# Minibinder design against a Sulfurimonas periplasmic protein

The target was a periplasmic protein from Sulfurimonas, or possibly one domain of it.

Target sequence: MRNIIISALLATALIAVDYSNMSIQELKNHRGGVAPEDKSAFKAAMKAKMQALSPEERKIEKEEMHAFKASILSTTPEKIAEFEAKMKSLTPERKNALKTKMSSLSMEEKFAFKTKMISMTSQELVQRADELIKEKQVQIK

Starting binder sequence: DDDDDDDIEDALFLIEFLKDAIEILEDERDYFGEDEDDDKELEKLLKKLKKLMEEVLKKALKKIA

Here is the predicted structure of the unmutated complex.
Amino acid sequence: MRNIIISALLATALIAVDYSNMSIQELKNHRGGVAPEDKSAFKAAMKAKMQALSPEERKIEKEEMHAFKASILSTTPEKIAEFEAKMKSLTPERKNALKTKMSSLSMEEKFAFKTKMISMTSQELVQRADELIKEKQVQIK
Amino acid sequence: DDDDDDDIEDALFLIEFLKDAIEILEDERDYFGEDEDDDKELEKLLKKLKKLMEEVLKKALKKIA
Repeated sequence: MRNIIISALLATALIAVDYSNMSIQELKNHRGGVAPEDKSAFKAAMKAKMQALSPEERKIEKEEMHAFKASILSTTPEKIAEFEAKMKSLTPERKNALKTKMSSLSMEEKFAFKTKMISMTSQELVQRADELIKEKQVQIK
Repeated sequence: DDDDDDDIEDALFLIEFLKDAIEILEDERDYFGEDEDDDKELEKLLKKLKKLMEEVLKKALKKIA
């Protein structure tokens, strides 16, 4: 919802995406949609934003990267297979609720969400899916 | 949706998830400077992610066939 007006102005003006005007969070949200020819501009903008951080802010970003790497190390073929089996055991409605939630997340949020789900039991996954279904039902009413 | 469509959708989510992780790792390398040890660690993680992605794809293709 934030930046809807900015996005509408950019589409109306038919101007190229200007990564240098984006915040770190906006850049992270765009990471999955960067065309190959734009990757250098994207990387330069992100690097500039990272270099402008205070030492404390940079430490936080570095700790996030270390946690991300740890999540990758903990993600094994066995954990992936277990995740697939747990997803298969869910009803279609529950599975769709989880998939819909994940599609609304940024790449980094989605990765963290799936990593957390890999560590859950099937009962915990059902509970999370049912919470999302209840949230959707309230929204419809 | 059908069970077969759900299996394909699960595989696509996992492949996208792994691809996004690869992109995050490749982009973040430059932010923290160049270090030979960090580059070696990064290459190992990228290789692991690409191998996991290949395994997910192979499994999904066997279910279709």

All structures and effects on binding described here were computed, not measured in an experiment.

## The two helices and the target's F111 patch

The first design combined D20N and E26H in binder helix 1 with L52Y and V56P in helix 2. D20 had rested on target M107 and L52 on target P77, while E26 and V56 only grazed the target. Predicted affinity decreased, and the starting sequence remained the parent. No reliable pose emerged, so new contacts could not be read, but a proline inside a helix is a likely source of trouble.

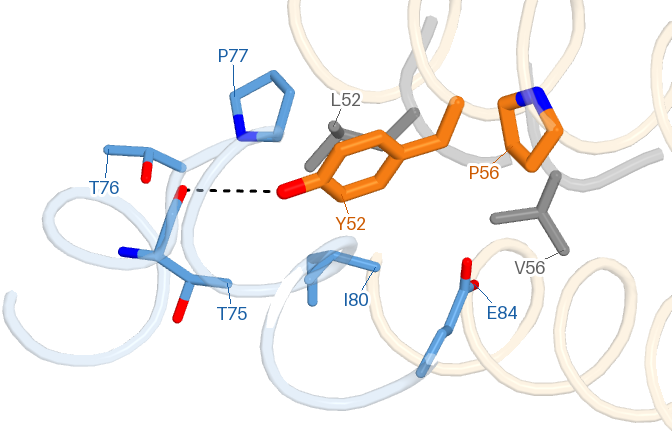
L52Y and V56P near target P77, I80 and E84, with old side chains gray, new ones orange and target residues blue. These views use one predicted model apiece and draw its polar contacts as dashes; some don't hold up in repeat predictions, and the text doesn't count them.

Next came F17N, E23R and L49I. Binder F17 had lain against target F111 and K114, L49 had touched target I72, and E23 had made little contact. Predicted binding was much weaker, again without a trustworthy pose. Putting a small polar amide where a ring had met a hydrophobic patch may explain much of the loss.

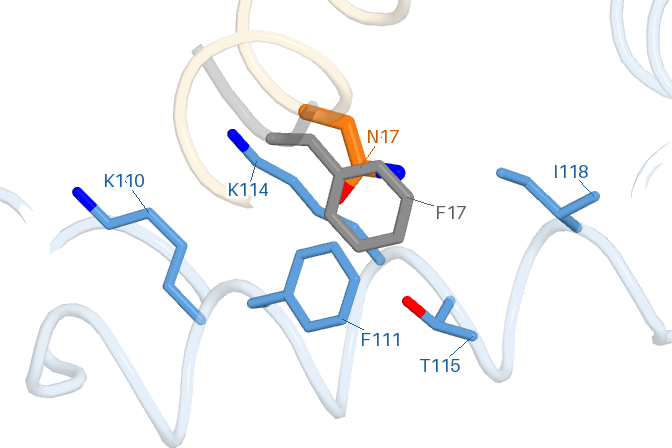
F17N beside target F111, K114, T115 and I118.

Another design tried F17W at that same site, along with A11L and E28D. A11 had lacked a steady contact, and E28 had paired with target R31 and touched M65. Predicted affinity increased, and all three changes entered the parent sequence. W17 kept the old contacts, reached target T75, T115 and I118, and hydrogen-bonded to T115. L11 met target E84, and D28 switched its salt bridge to target K69. The indole, a larger ring with a hydrogen-bond donor, plausibly suited this partly polar patch.

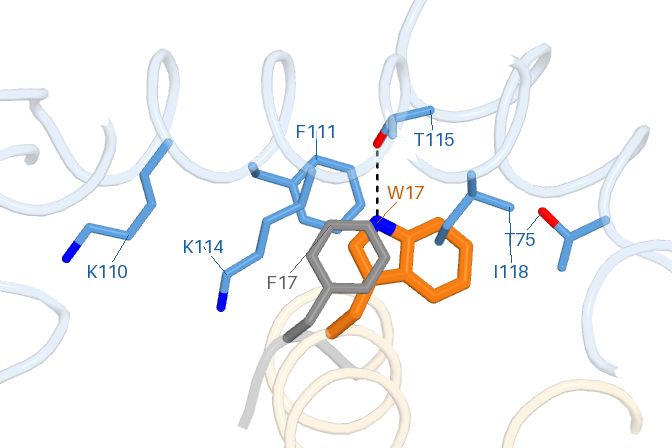
F17W among target T75, F111, K114, T115 and I118.

## The middle of helix 1

I24V, L25I and D27F followed. Binder I24 had contacted target R31, F68, M107 and F111, L25 had leaned on K69 and I72, and D27 had formed salt bridges with R31 and K43. The combination was expected to hurt and was dropped. Its pose was uncertain, though losing the acid beside a basic patch offers one explanation.

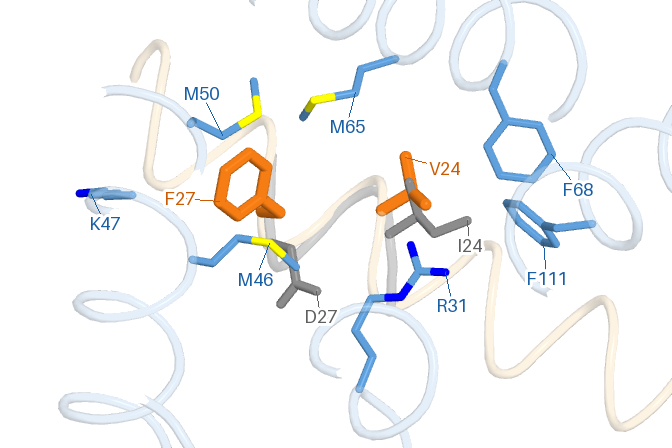
I24V and D27F with target R31, M46, M65, F68 and F111.

L18F and D20E altered a leucine with no stable target contact and an aspartate lying against target M107 and F111. Predicted binding was stronger, so both were carried forward. F18 reached target I80, while E20 stayed on F111 and formed a salt bridge with K114. Extra reach probably mattered, whether from the ring, the longer acid or both.

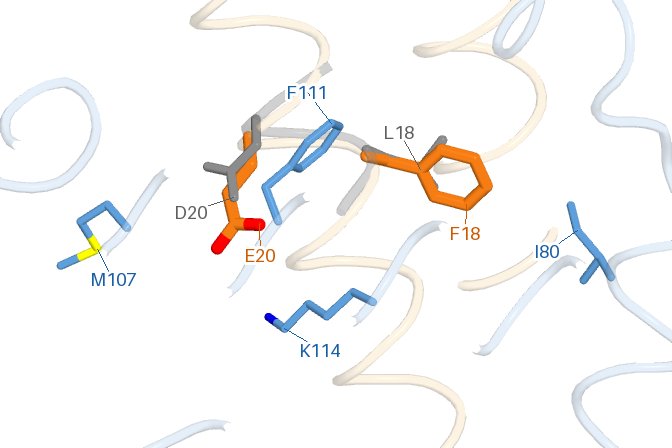
D20E and L18F near target I80, M107, F111 and K114.

I24V returned, this time with E41F. I24 had been touching target R31, F68 and F111, and E41 in helix 2 had paired with target K69. Predicted affinity was essentially unchanged, and the parent sequence stayed. V24 kept the same partners, and F41 lay against K69 in place of the salt bridge. Valine thus seemed tolerable at 24, which points to L25I or D27F in the earlier loss.

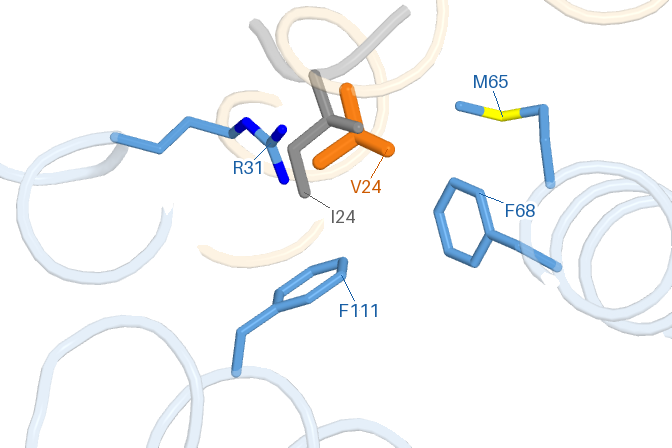
I24V facing target R31, M65, F68 and F111.

The next design made I24F, L25F and L45Q. Beside I24, L25 had covered target F68, K69 and I72, and L45 had covered K69, I72 and L73. The set was predicted to be helpful and became the parent sequence. F24 added target M65 and K69 to its contacts, F25 extended to L73, and Q45 retained only L73. The rings likely filled the space along this target helix more fully, making up for the contacts given up at 45.

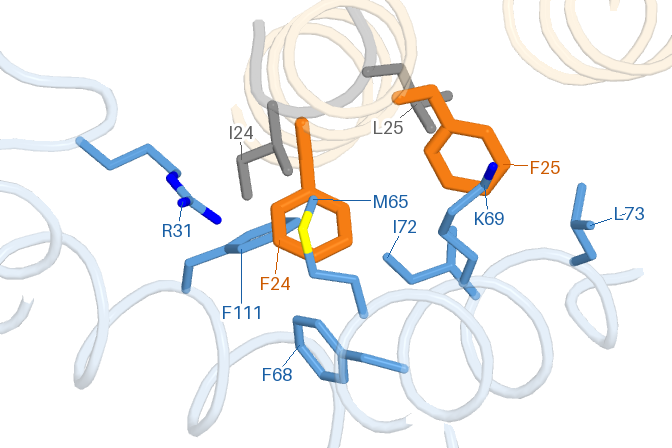
I24F and L25F along target M65, F68, K69, I72 and L73.

## The start of helix 1 and the target's F83 region

E9G and E16Q replaced acids that had paired with target K99 and K114, respectively, and L49M replaced a leucine that only brushed target I72. Predicted affinity decreased, so none was kept. G9 lost contact, Q16 hardly reached K114, and M49 gained nothing. The lost salt bridges are a reasonable explanation, and glycine may also have loosened the helix.

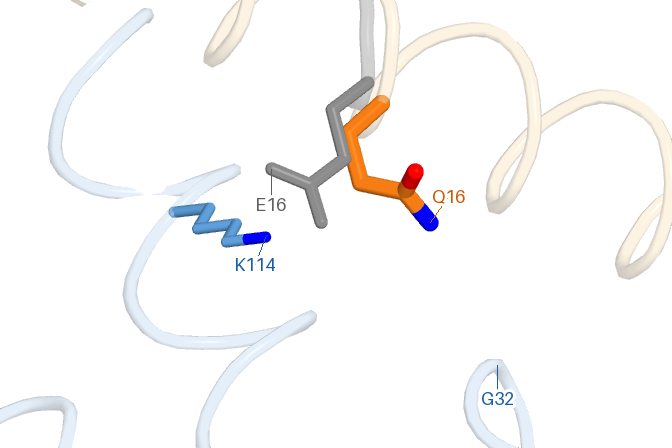
E16Q near target G32 and K114.

L11M, L14R, E16R and K59E were tried together. Binder L14 had sat on target F83 and I118, L11 and K59 had contacted target E84, and E16 had paired with K114. Predicted binding was far weaker, and the design was discarded. R14 left the hydrophobic patch for target I80, A81 and E84, forming a salt bridge with E84, while M11, R16 and E59 had no steady contacts. That new bridge evidently could not repay the lost packing and the charge reversals facing target K114 and E84.

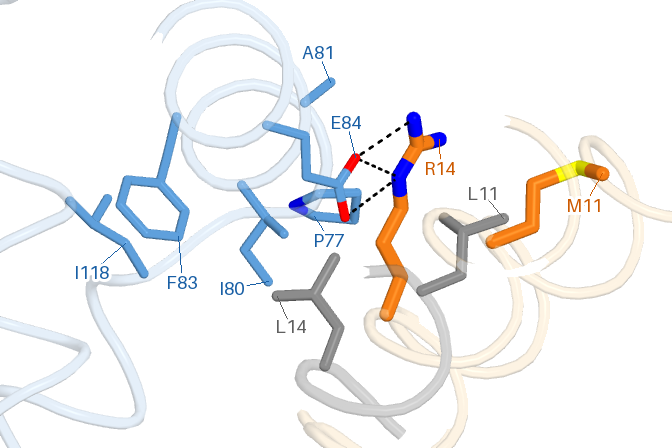
L14R and L11M around target I80, F83, E84 and I118.

L11M appeared again with F13I, Y31E and K59M. Binder F13 had spanned target F83, M102, K114, M117 and I118. Y31 had rested on target M46 and K47 with a backbone hydrogen bond to R58, and L11 and K59 had met E84. This set was expected to hurt considerably and was also rejected. I13 held only target F83 and K114, and E31 kept M46 and paired with R31. M11 stayed on E84, but M59 gave up that salt bridge for contact with I80. Removing two aromatic rings probably cost substantial buried surface.

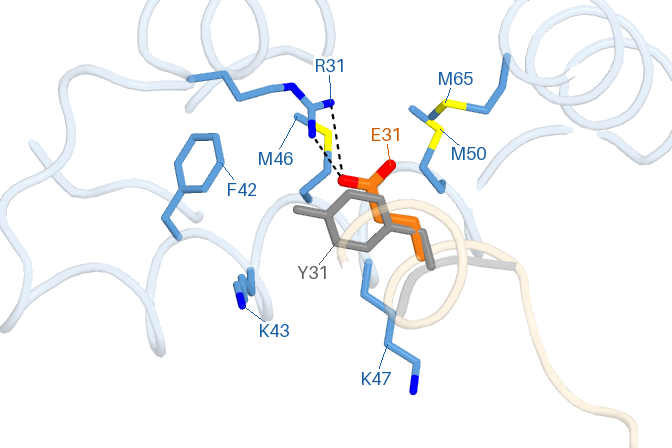
Y31E with target R31, K43, M46, K47 and M50.

D10T and E55L came next. D10 had touched target M87 and paired with K95, whereas E55 had only skimmed target P77. Predicted affinity increased, and both joined the parent sequence. T10 nestled against target F83, E84 and M87, and L55 settled on P77. Uncharged side chains appeared to suit these largely nonpolar spots, even at the price of a salt bridge.

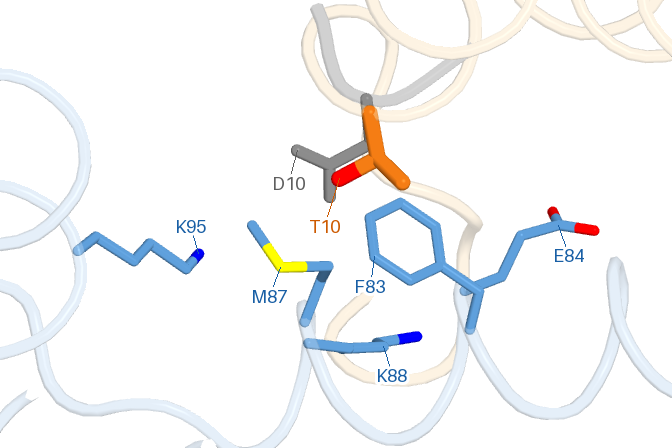
D10T beside target F83, E84, M87 and K95.

## The connecting loop and helix 2

E16N, F32H and Q45E formed the next design. By then E16 only grazed target K114, loop residue F32 lay among target M50, R58, E61, K62 and M65, and Q45 touched L73. The changes were predicted to be harmless, but brought no gain and were not adopted. N16 made no steady contact, H32 retained target M50 and K62, and E45 added a salt bridge to K69. Electrostatic gains may have offset the reduced packing.

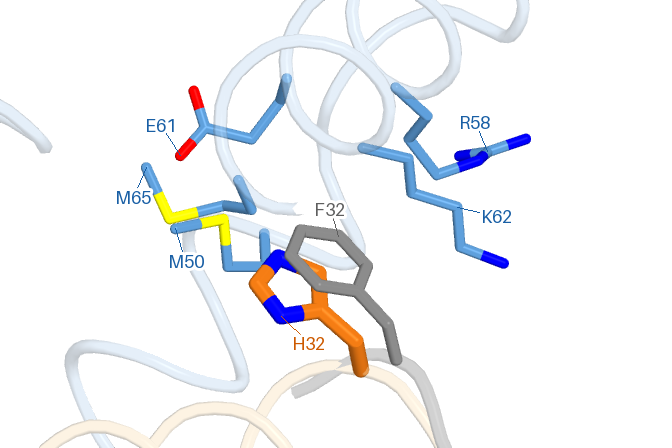
F32H among target M50, R58, E61, K62 and M65.

D3Y, Y31F and L49W followed. D3 and L49 had been marginal contacts, while Y31 had touched target M46, K47, M50 and M65 and made a backbone hydrogen bond with R58. Predicted binding was weaker, leaving the parent sequence in place. Y3 made no lasting contact, and F31 touched only target K43 and M46. W49 gained packing on target I72 and L73 and a hydrogen bond to the I72 backbone. The shifted ring at 31 may have outweighed that gain, or the bulky tryptophan may have disturbed the fit.

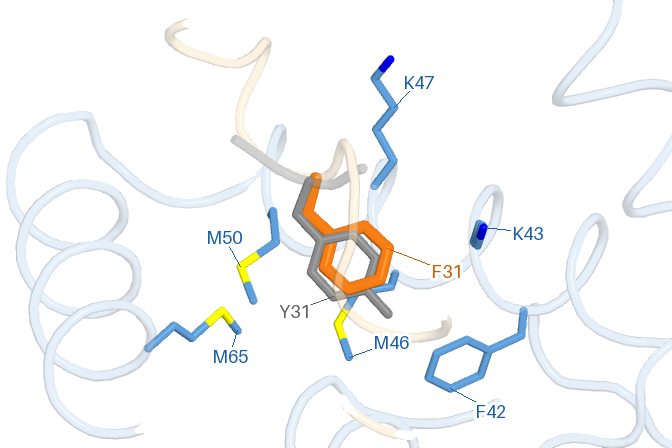
Y31F near target K43, M46, K47, M50 and M65.

D1S, D2K and D37P changed residues with no steady target contact, and the accompanying K48Y replaced a lysine hydrogen-bonded to the backbone of target L73. Together they were expected to help, and all were carried forward. Y48 lay against target L73 and hydrogen-bonded to the T75 backbone. S1 and K2 remained uninvolved, and P37 just brushed target K69. Tyrosine's mix of packing and hydrogen bonding is the most visible explanation, although proline may also have stiffened the loop.

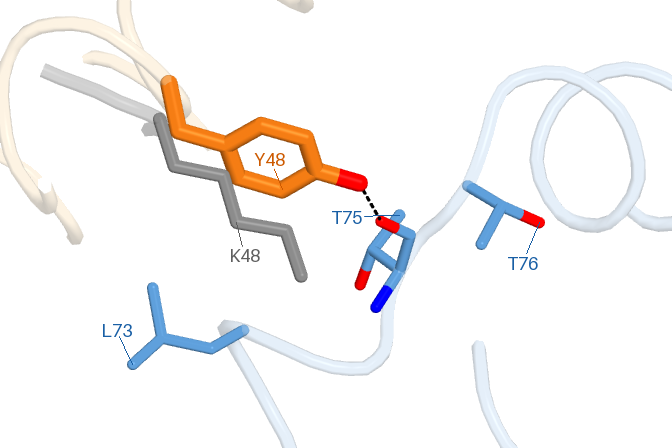
K48Y next to target L73, T75 and T76.

The next design carried F13T, F25Y, F32M and L49Y. F13 had occupied the patch around target F83 and I118, and F25 had covered target K69, I72 and L73. F32 had lain on target M50, E61, K62 and M65, and L49 on L73. Predicted affinity decreased sharply, and nothing was kept. T13 retained only target K114 and Y25 only K69, while M32 lost E61. Y49 hydrogen-bonded to the target T75 backbone as Y48 lost that bond. Stripping hydrophobic contacts from 13 and 25 was probably the main cost.

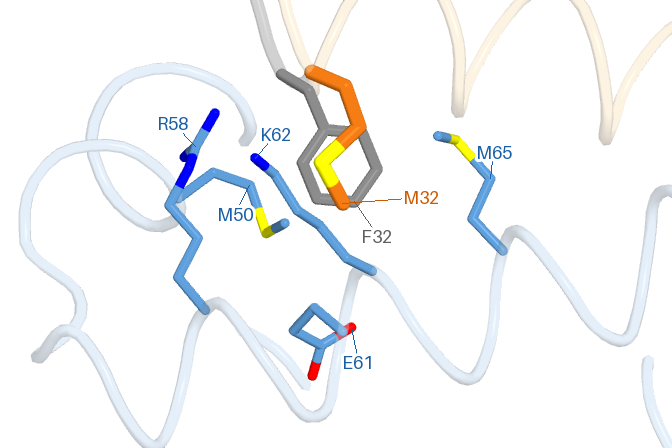
F32M with target M50, R58, E61, K62 and M65.

F24W, F32L and L49A revisited two of those sites, plus F24, which had contacted target R31, M65, F68, K69 and F111. The combination was predicted to be harmful and was set aside. W24 lost target K69 and F111, L32 kept only K62 and M65, and A49 hardly touched the target. Tryptophan may have fitted less well than phenylalanine at 24, but the smaller side chains at 32 and 49 could also be responsible.

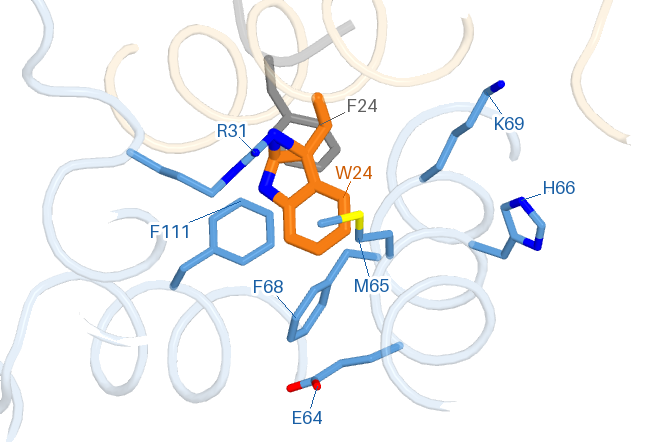
F24W facing target R31, M65, F68, K69 and F111.

F32M was then paired with P37G, replacing the ring near target M50 and K62 and a proline that scarcely met target K69. Predicted affinity held about level, so the parent sequence stood. M32 kept target M50 and K62, and G37 had no stable contact. This suggests that F32M was not the main cause of the earlier sharp decrease, and that P37 was not essential.

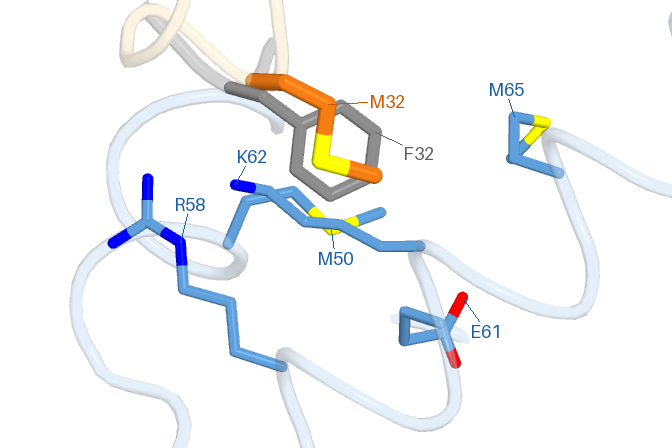
F32M near target M50, E61, K62 and M65.

## The whole interface

The best design was the parent sequence established by D1S, D2K, D37P and K48Y. Its modelled interface was confident, and its predicted binding was far stronger than that of the starting binder.

Final binder sequence: SKDDDDDIETLLFLIEWFKEAIEFFEDDRDYFGEDEPDDKELEKQLKYLKKLMELVLKKALKKIA

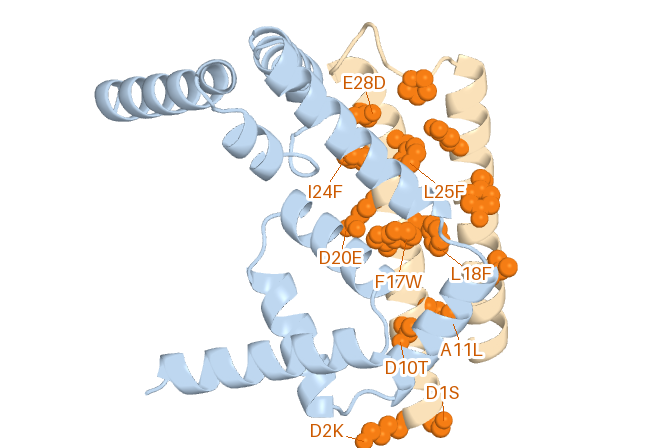
The final complex, with the target pale blue, the binder pale orange and side chains that differ from the start shown as orange spheres.

Every design combined changes, so preferences at single positions remain inferences. The predictions favored an aromatic face on binder helix 1: F13 against target F83, M102 and I118, W17 against F111 and T115, and F24 and F25 along the target helix from M65 to L73. Binder T10, L14 and F18 added packing around target I80 and F83, and Y31 covered target K43 and M46. On helix 2, they favored Y48 beside target L73 and T75, with nonpolar L52, L55 and V56 around target P77 and I80.

Around this core, the predictions favored acids facing target lysines, such as binder E9, E20, D27 and D28, and a lysine at 59 facing target E84. Binder positions 32 and 37 appeared more forgiving. They argued against small side chains at 13 and 17, a charge at 14, charge reversals at 16 and 59, and proline or glycine within the helices. Every design that replaced binder Y31 or L49 also had weaker predicted binding, which favors leaving both in place.